Side-chain swaps in a nanobody designed against the NEAT domain of hemin/hemoglobin-binding protein 1

Target, the NEAT domain of hemin/hemoglobin-binding protein 1 from Listeria monocytogenes serovar 1/2a: LKDGTYSVDYTVIQGDSDSASMANDYFDKPATVTVNGGKSTVSLQVNHSKWITGLWVEGNAVSVTSKNASSDTRKVSFPVSTLSNPVNAKIKVDIDDDDLNYHHEYQIKLRFDEGSAKAL

Starting nanobody, numbered sequentially along the chain: EVQLVESGGGVVQPGGSLRLSCAASGFTFSYYALYWYRQAAGIERELIATIWPSGTINYVDSVKGRFTISRDNSENTMYLQMNSLRAEDTGLYYCARPEGPFDYDLYWGQGTLVTVSS

Co-folded model of the target and the binder:
């Protein structure tokens, strides 16, 4: 992609397969991708932000660029090494409730649909 | 205890409609994705519709445009409105939810039978 800012569709897939992850619905689509000097930076929104307590992309914690407590969302930003292949990531899920004590980390990948890119 | 109870199945002519319900109890309903599956005789269960906590909905192609999934979190009930029914829609219809909000293993209801025949 040329330098610029794009809307890019993506899917969150399982770390060990091409099937969609159960986490996929918690990542809003599309993502915004900024290309500058051949380097890609992704910005996207996570819903159920209180549950998705950690996100690491290619081993690095994402930057939180904004939060909205009333909609329980946050926007995150992170560099990616490529848009052409699935990008390794990890999420942490923590839910503490009277009926549920659920704490897990999941390996996932982010699969960008580079052909869906639309200049903004 | 977790319970999922389907109802609304029956015998209907081709072209007809049925509305299935899945009444849920024993868990916080709004936390979970919910599924409808169906099983024709001699065939494995087939996922046909998903409704996510966000409200996102997915259908398989064979029911898209004919079936509508919905949920009412205040009533702890999921629905499947089935229109333009065909003989191949005959089967046992199950609701299901993941064991945990991000789990792949499922809790299942008992199923409700839908028979489409003239």
């Amino acid at each position: 992609l040329k330098d610029g800012t794009y809307s890019v569709d993506y899917t969150v897939i399982q770390g060990d397969s091409d099937s969609a992850s159960m986490a996929n619905d918690y990542f809003d689509k599309p993502a915004t991708v900024t290309v500058n000097g051949g380097k890609s930076t992704v910005s996207l929104q996570v819903n159920h932000s209180k549950w998705i307590t950690g996100l690491w992309v290619e081993g690095n914690a994402v930057s939180v660029t904004s939060k909205n407590a009333s909609s329980d969302t946050r926007k995150v930003s992170f560099p990616v090494s490529t848009l052409s292949n699935p990008v390794n990531a990890k999420i942490k899920v923590d839910i503490d409730d009277d009926d549920l004590n659920y704490h897990h980390e999941y390996q996932i990948k982010l699969r960008f649909d580079e052909g869906s890119a639309k200049a903004l | 205890e977790v319970q999922l109870v389907e109802s609304g199945g029956g015998v209907v002519q081709p072209g007809g409609s049925l509305r299935l319900s899945c009444a849920a109890s024993g868990f916080t309903f709004s936390y979970y994705a919910l599924y409808w599956y169906r099983q024709a005789a001699g065939i494995e269960r087939e996922l046909i519709a998903t409704i996510w906590p966000s409200g996102t909905i997915n259908y398989v192609d064979s029911v898209k445009g004919r079936f509508t999934i919905s949920r009412d979190n205040s009533e702890n009930t999921m629905y499947l409105q089935m229109n333009s029914l065909r003989a191949e829609d005959t089967g046992l219809y199950y609701c299901a939810r993941p064991e945990g909000p991000f789990d792949y293993d499922l809790y299942w209801g008992q199923g409700t039978l839908v028979t489409v025949s003239s």

All complexes were modelled, and all binding outcomes were predicted from them rather than measured.

(1) With the starting design as the baseline, p.Trp52Phe/p.Thr56Arg/p.Asp103Glu/p.Tyr104Glu probably lowered predicted affinity. In the binder's CDR2, Phe52 stayed against target Asp25 but lost target Met22, while Arg56 replaced a hydrogen bond to Asp25 with a salt bridge. In CDR3, Glu103 reached target Tyr106 and Glu104 added a hydrogen bond to target Gln14. Met22 also lost binder Phe102 and gained binder Tyr35. These mixed changes offered no clear explanation, and the starting design remained the running best.

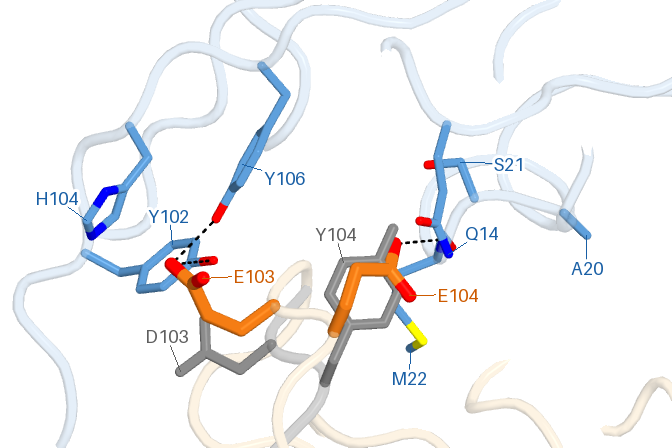
Swaps p.Tyr104Glu and p.Asp103Glu, with old side chains in gray, new ones in orange and target residues, including Gln14, Met22, Tyr102 and Tyr106, in blue. These views use one predicted model apiece and draw its polar contacts as dashes; only those that persist from model to model count as bonds in the text.

(2) When p.Trp52Phe/p.Pro53Val/p.Thr56Arg/p.Tyr104Glu was introduced into the running best, predicted binding improved. Binder Arg56 again paired its positive charge with target Asp25, and Phe52 packed against that helical residue. Binder Glu104 hydrogen-bonded to target Gln14 and kept the tyrosine's bond to the target Met22 backbone. Binder Val53, like the proline, only grazed the target. This candidate differed from the first in having Val53 and retaining Asp103, and the effects of the two could not be separated. All four swaps were carried forward.

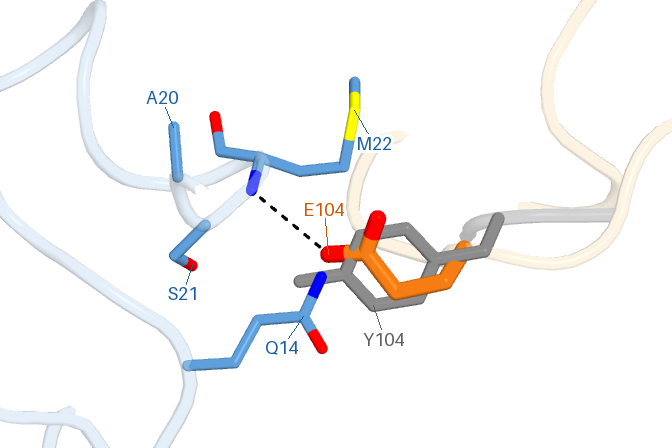
Swap p.Tyr104Glu beside target Gln14, Ala20, Ser21 and Met22.

(3) In terms of predicted binding, p.Pro101Trp made the binder far inferior to the running best. This CDR3 proline had rested against target Ile95, Leu100 and Tyr102, whereas the tryptophan variant could not be placed reliably. A compact ring that stiffens the loop presumably suited this hydrophobic patch better than a bulky indole. Pro101 was retained.

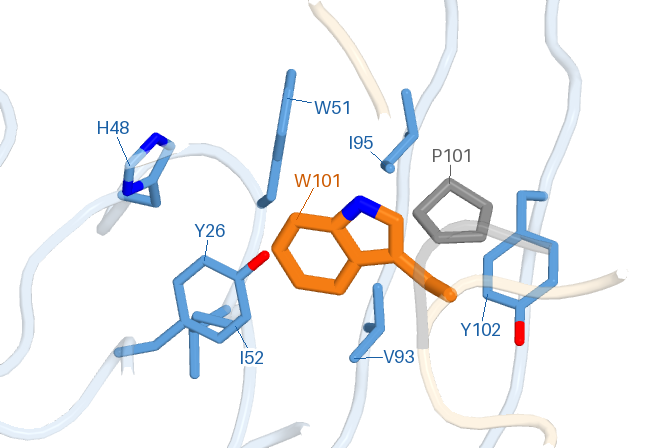
Swap p.Pro101Trp with target residues including Tyr26, Trp51, Ile95 and Tyr102.

(4) The model indicated that p.Thr28Tyr/p.Phe52Lys/p.Arg56Asn/p.Phe102Met weakened the interface. Binder Phe102 had occupied a hydrophobic pocket, where methionine kept target Tyr26, Ile52, Val93, Tyr102 and Tyr106 but lost Met22, Ala23 and Trp51. Binder Lys52 still lay against target Asp25, while Asn56 offered it a hydrogen bond in place of the salt bridge. In CDR1, Tyr28 gained packing with target Asp97, Asp99 and Leu100. A less well filled pocket and the lost charge pair may both have contributed, and the candidate was dropped.

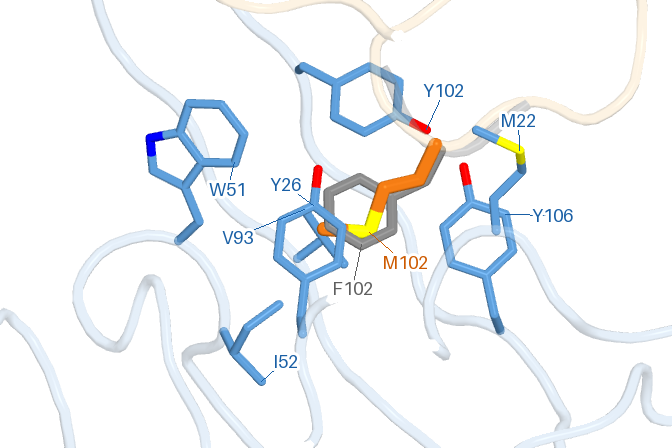
Swap p.Phe102Met among target Met22, Tyr26, Trp51, Ile52, Val93, Tyr102 and Tyr106.

(5) The predicted effect of p.Tyr31Lys/p.Ser54Lys/p.Asp103Trp/p.Glu104Leu on binding was strongly negative. Each replaced binder residue had hydrogen-bonded to the target: Tyr31 to Asp97, Ser54 to Asp25, Asp103 to Tyr102 and Tyr106, and Glu104 to Gln14 and the Met22 backbone. No dependable binding geometry emerged, perhaps because so much polar pairing was disturbed at once. None of the swaps was kept.

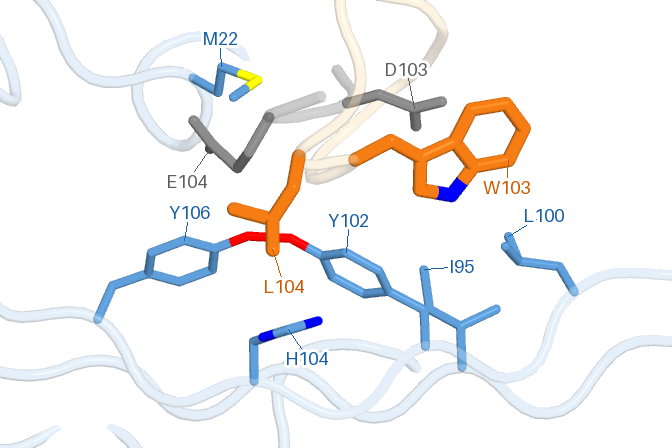
Swaps p.Glu104Leu and p.Asp103Trp near target Met22, Tyr102 and Tyr106, with the old binder laid onto the new pose.

(6) The set p.Arg56Ser/p.Gly100Trp/p.Phe102Met/p.Asp103Ile was evaluated for its effect on binding, and the prediction was highly unfavorable. It removed the binder's charged partner for target Asp25, its pocket-filling ring and its carboxylate facing target Tyr102 and Tyr106. It also put bulk at a CDR3 glycine that had only skimmed target Tyr102. The resulting placement was too uncertain to interpret, and the running best stood.

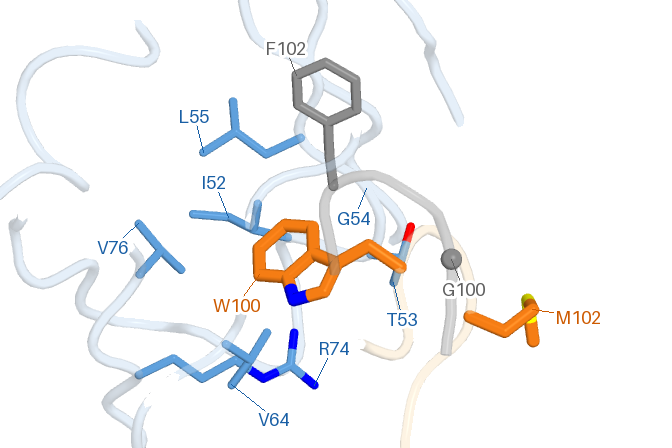
Swaps p.Phe102Met and p.Gly100Trp near target Ile52, Leu55, Val64 and Arg74, with the old binder superimposed on the new pose.

(7) Relative to the running best, p.Ala33Trp/p.Gly100Ile/p.Phe102Tyr/p.Glu104Ile sharply lowered predicted affinity. Binder Ala33 and Gly100 had lightly brushed target Met22 and Tyr102, respectively, and may have had little room to grow. The other swaps added a hydroxyl to the pocket-filling ring and removed the polar partner of target Gln14. The model settled on no trustworthy arrangement, no single swap could be blamed, and all were discarded.

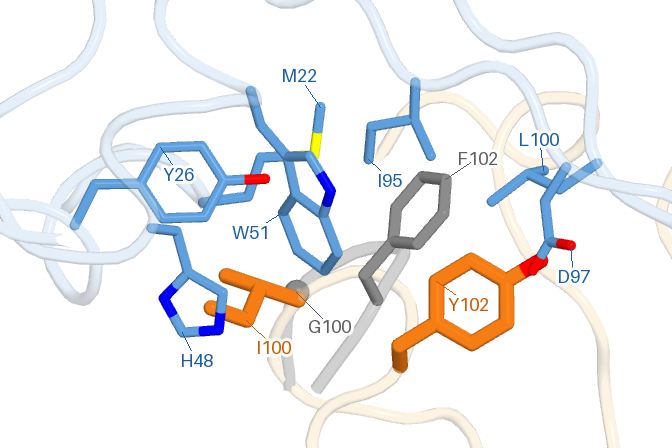
Swaps p.Phe102Tyr and p.Gly100Ile near target Met22, Tyr26, Trp51 and Ile95, with the old binder overlaid on the new pose.

(8) When p.Phe29Ile was introduced, predicted binding improved. Neither side chain at this CDR1 position made lasting contact with the target. However, nearby binder Tyr31 gained packing with target Ile95 and Asp99 and a hydrogen bond to Asp99, while binder Pro101 lost target Leu100. The benefit was therefore probably indirect, with the smaller residue letting the loop settle differently. Ile29 was carried forward.

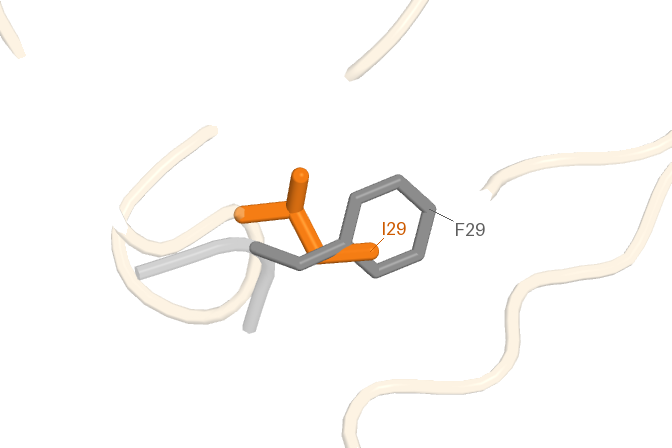
Swap p.Phe29Ile, with no target residue near enough to be drawn.

(9) In terms of modelled binding, p.Tyr31Ile/p.Ala33Val/p.Phe52Tyr/p.Pro98Tyr left the binder far inferior to the running best. Isoleucine could not reproduce the side-chain hydrogen bonds from binder Tyr31 to target Asp97 and Asp99. Larger residues at binder positions 33 and 98 may have crowded target Met22, and position 52, previously against target Asp25, gained a hydroxyl. Without a reliable complex the cause stayed unresolved, and the candidate was set aside.

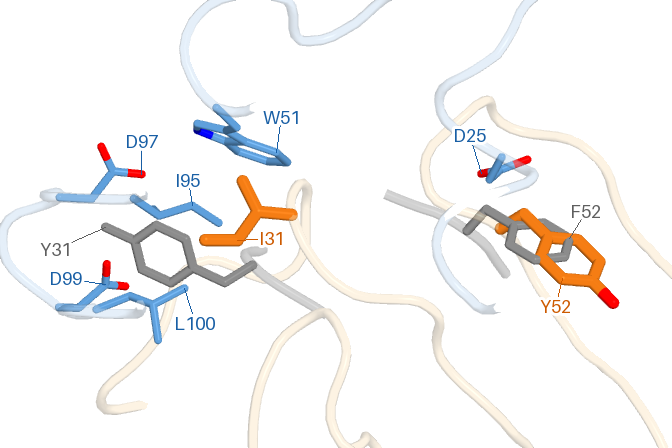
Swaps p.Tyr31Ile and p.Phe52Tyr with target Asp25, Trp51, Ile95, Asp97, Asp99 and Leu100.

(10) According to the model, p.Asp103Met left the interface about as strong as before. The binder's aspartate had hydrogen-bonded to target Tyr102 and Tyr106, whereas methionine packed against both and against target His104. The new packing may have offset the missing bonds and some packing lost elsewhere. The running best kept Asp103.

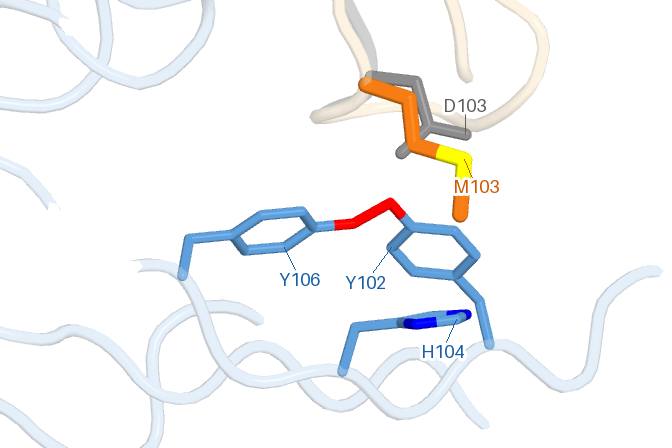
Swap p.Asp103Met beside target Tyr102, His104 and Tyr106.

(11) The computed effect of p.Arg56Thr on binding was negative. Restoring the starting threonine turned the salt bridge with target Asp25 back into a hydrogen bond. Binder Phe52 gained target Met22, but binder Val53, Pro98 and Glu104 lost packing with target His48, Met22 and Ser21, respectively. This isolated swap suggested that a long, positively charged side chain suited Asp25 better, and Arg56 stayed.

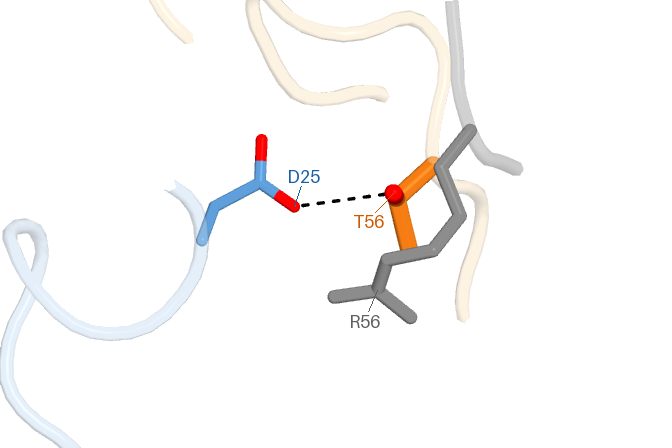
Swap p.Arg56Thr opposite target Asp25.

(12) The set p.Thr28Ser/p.Phe52Leu/p.Arg56Ser/p.Asp103Glu was assessed for binding, and the computed call was unfavorable. Binder Ser28 lost the hydrogen bond to target Asp99 and Ser56 lost the salt bridge to target Asp25, each scarcely reaching its partner. Binder Leu52 still met Asp25, and Glu103 preserved the bonds to target Tyr102 and Tyr106. The serines were thus the likelier causes, though this candidate isolated neither. It was not adopted.

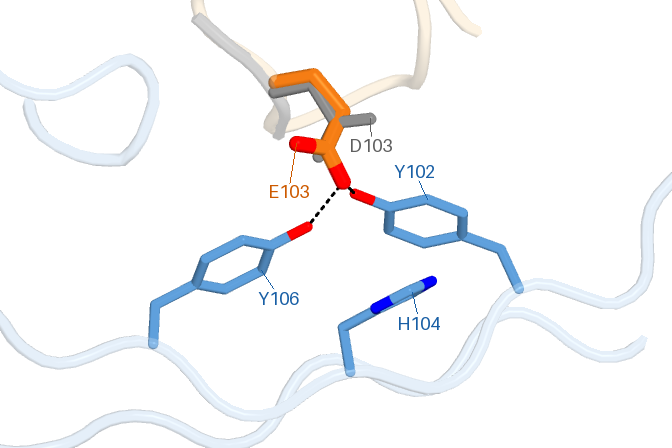
Swap p.Asp103Glu with target Tyr102, His104 and Tyr106.

(13) With the running best as the baseline, p.Val53Phe/p.Pro101Leu/p.Asp103Ala/p.Glu104Pro greatly lowered expected affinity. Binder Val53 had leaned on target His48 and Trp51, and binder Pro101 on target Ile95 and Tyr102. The swaps enlarged both residues, removed hydrogen-bonding side chains from CDR3 and moved its proline from 101 to 104, possibly reshaping the loop. The binder could not be positioned with confidence, and the swaps were dropped.

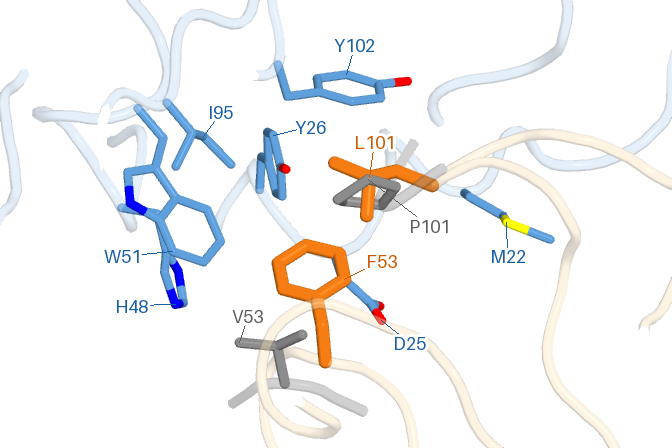
Swaps p.Val53Phe and p.Pro101Leu with target residues including His48, Trp51, Ile95 and Tyr102.

(14) When p.Tyr31Phe was introduced, predicted binding declined. The binder's ring still lay against target Trp51, Ile95, Asp97 and Leu100, but it lost the hydrogen bonds to Asp97 and Asp99 and the packing with Asp99. Because only a hydroxyl had been removed, its bonding to this acidic patch appeared to matter. Tyr31 was retained.

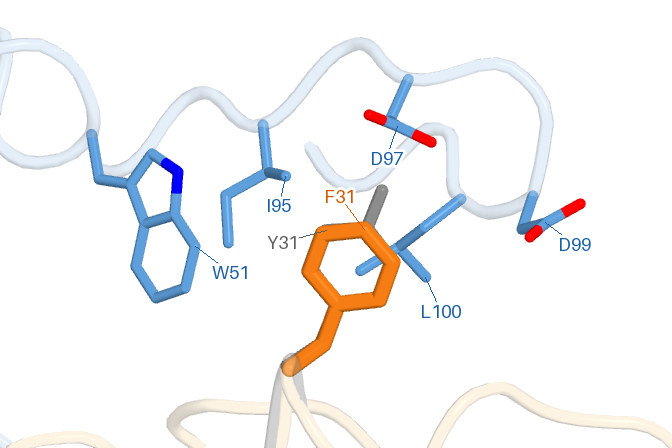
Swap p.Tyr31Phe among target Trp51, Ile95, Asp97, Asp99 and Leu100.

(15) In terms of predicted binding, p.Asp103Glu made the binder slightly superior to the running best. Longer by a methylene group, glutamate kept the hydrogen bonds to target Tyr102 and Tyr106 and also packed against both. It seemed to combine the polar contacts of aspartate with much of the packing of methionine, a small benefit that accompanying swaps may have masked in candidates 1 and 12. Glu103 was carried forward.

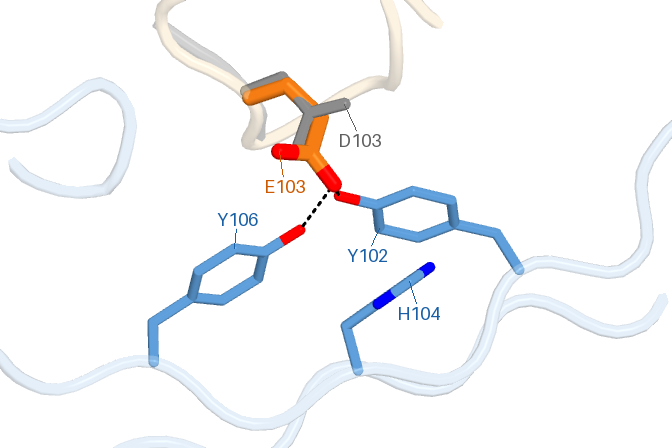
Swap p.Asp103Glu beside target Tyr102, His104 and Tyr106.

(16) The model indicated that p.Arg56Ser greatly weakened the interface. The short, neutral serine hardly reached target Asp25, and a new backbone hydrogen bond between binder Ser54 and Asp25 apparently did not make up for the salt bridge. Binder Tyr31 also lost its bond to target Asp99, and binder Glu104 its packing with target Met22. Arg56 was kept.

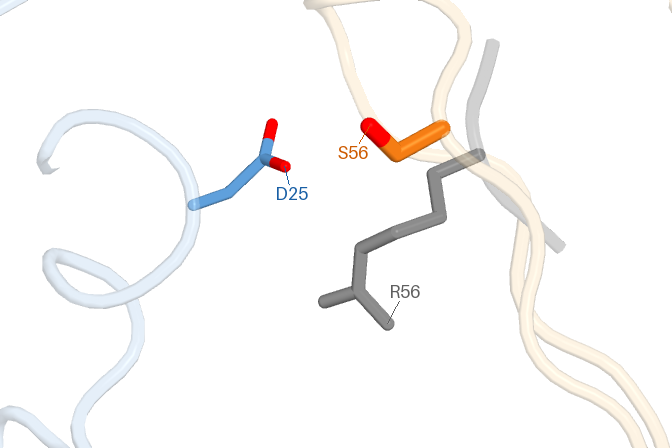
Swap p.Arg56Ser opposite target Asp25.

(17) The predicted effect of p.Tyr31Trp on binding was strongly negative. Tryptophan still touched target Asp97, Asp99 and Leu100, but lost target Trp51 and Ile95 along with the tyrosine's hydrogen bonds. Binder Thr28 also lost its bond to Asp99, and binder Pro98 and Glu104 their packing with target Met22. The larger ring presumably fitted poorly and disturbed the wider interface, which would explain why it fared worse than phenylalanine. Tyr31 stayed.

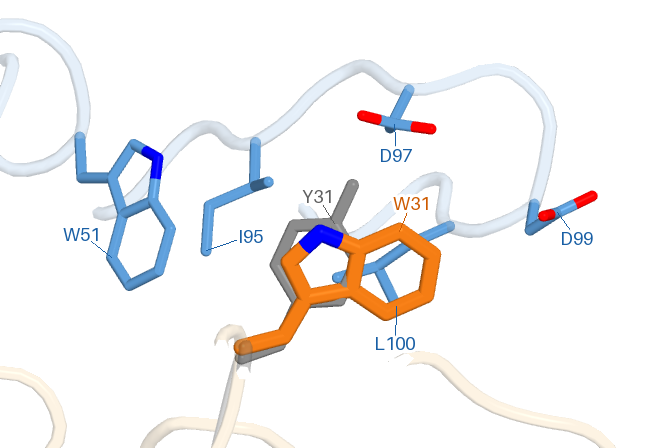
Swap p.Tyr31Trp among target Trp51, Ile95, Asp97, Asp99 and Leu100.

(18) The swap p.Arg56Thr was evaluated with Glu103 now in place, and the binding prediction was unfavorable. Threonine gave up the salt bridge and made only glancing contact with target Asp25, although binder Ser54 gained a backbone hydrogen bond there. The result again pointed to the reach and charge of arginine, and the running best was unchanged.

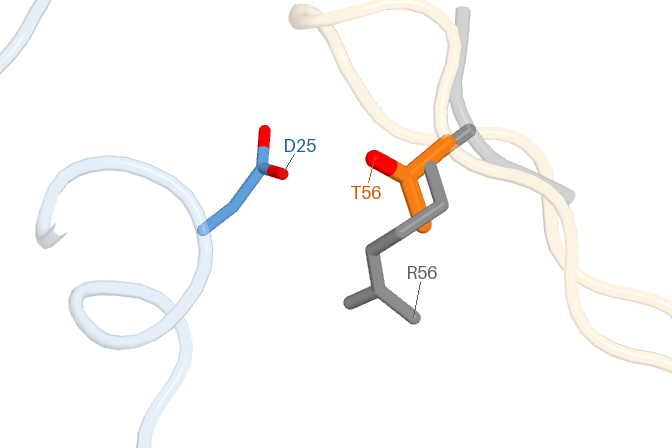
Swap p.Arg56Thr beside target Asp25.

The best design overall was candidate 15, which carried p.Phe29Ile/p.Trp52Phe/p.Pro53Val/p.Thr56Arg/p.Asp103Glu/p.Tyr104Glu. It was predicted to bind far better than the starting nanobody, and its interface was modelled with moderate confidence.

Final sequence: EVQLVESGGGVVQPGGSLRLSCAASGFTISYYALYWYRQAAGIERELIATIFVSGRINYVDSVKGRFTISRDNSENTMYLQMNSLRAEDTGLYYCARPEGPFEEDLYWGQGTLVTVSS

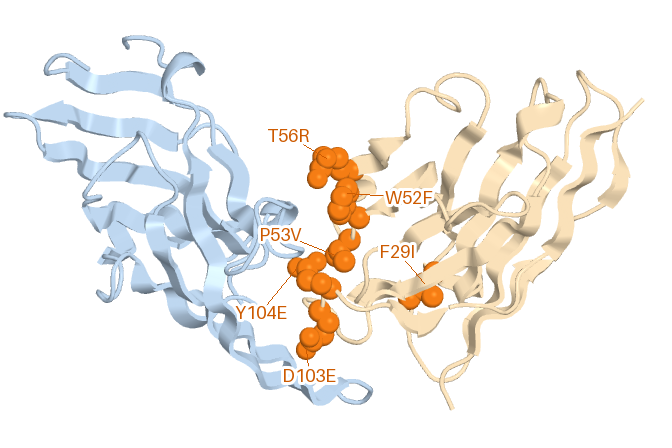
The whole final complex, with the target in pale blue, the binder in pale orange and side chains that differ from the start as orange spheres.

The predictions favored a hydrophobic CDR3 tip surrounded by well-matched polar groups. Binder Pro101 lay against target Ile95 and Tyr102, and binder Phe102 filled the pocket lined by target Ala23, Tyr26, Ile52, Ile91, Val93, Tyr102 and Tyr106, although Phe102 was only ever replaced alongside other residues. Around this core, single swaps supported tyrosine at binder position 31, with its ring against target Trp51 and Ile95 and its hydroxyl toward Asp97 and Asp99, and arginine at 56 opposite target Asp25. They also supported isoleucine at 29, probably for the shape of CDR1, and slightly preferred glutamate at 103 against target Tyr102 and Tyr106. Binder Phe52, Val53 and Glu104 arrived as part of a group, so their individual worth remained unknown.

The predictions disfavored short, neutral side chains at binder position 56, phenylalanine or tryptophan at 31, and tryptophan at 101. Less specifically, they disfavored combinations that added bulk at Ala33 or Gly100 or replaced several hydrogen-bonding residues at once.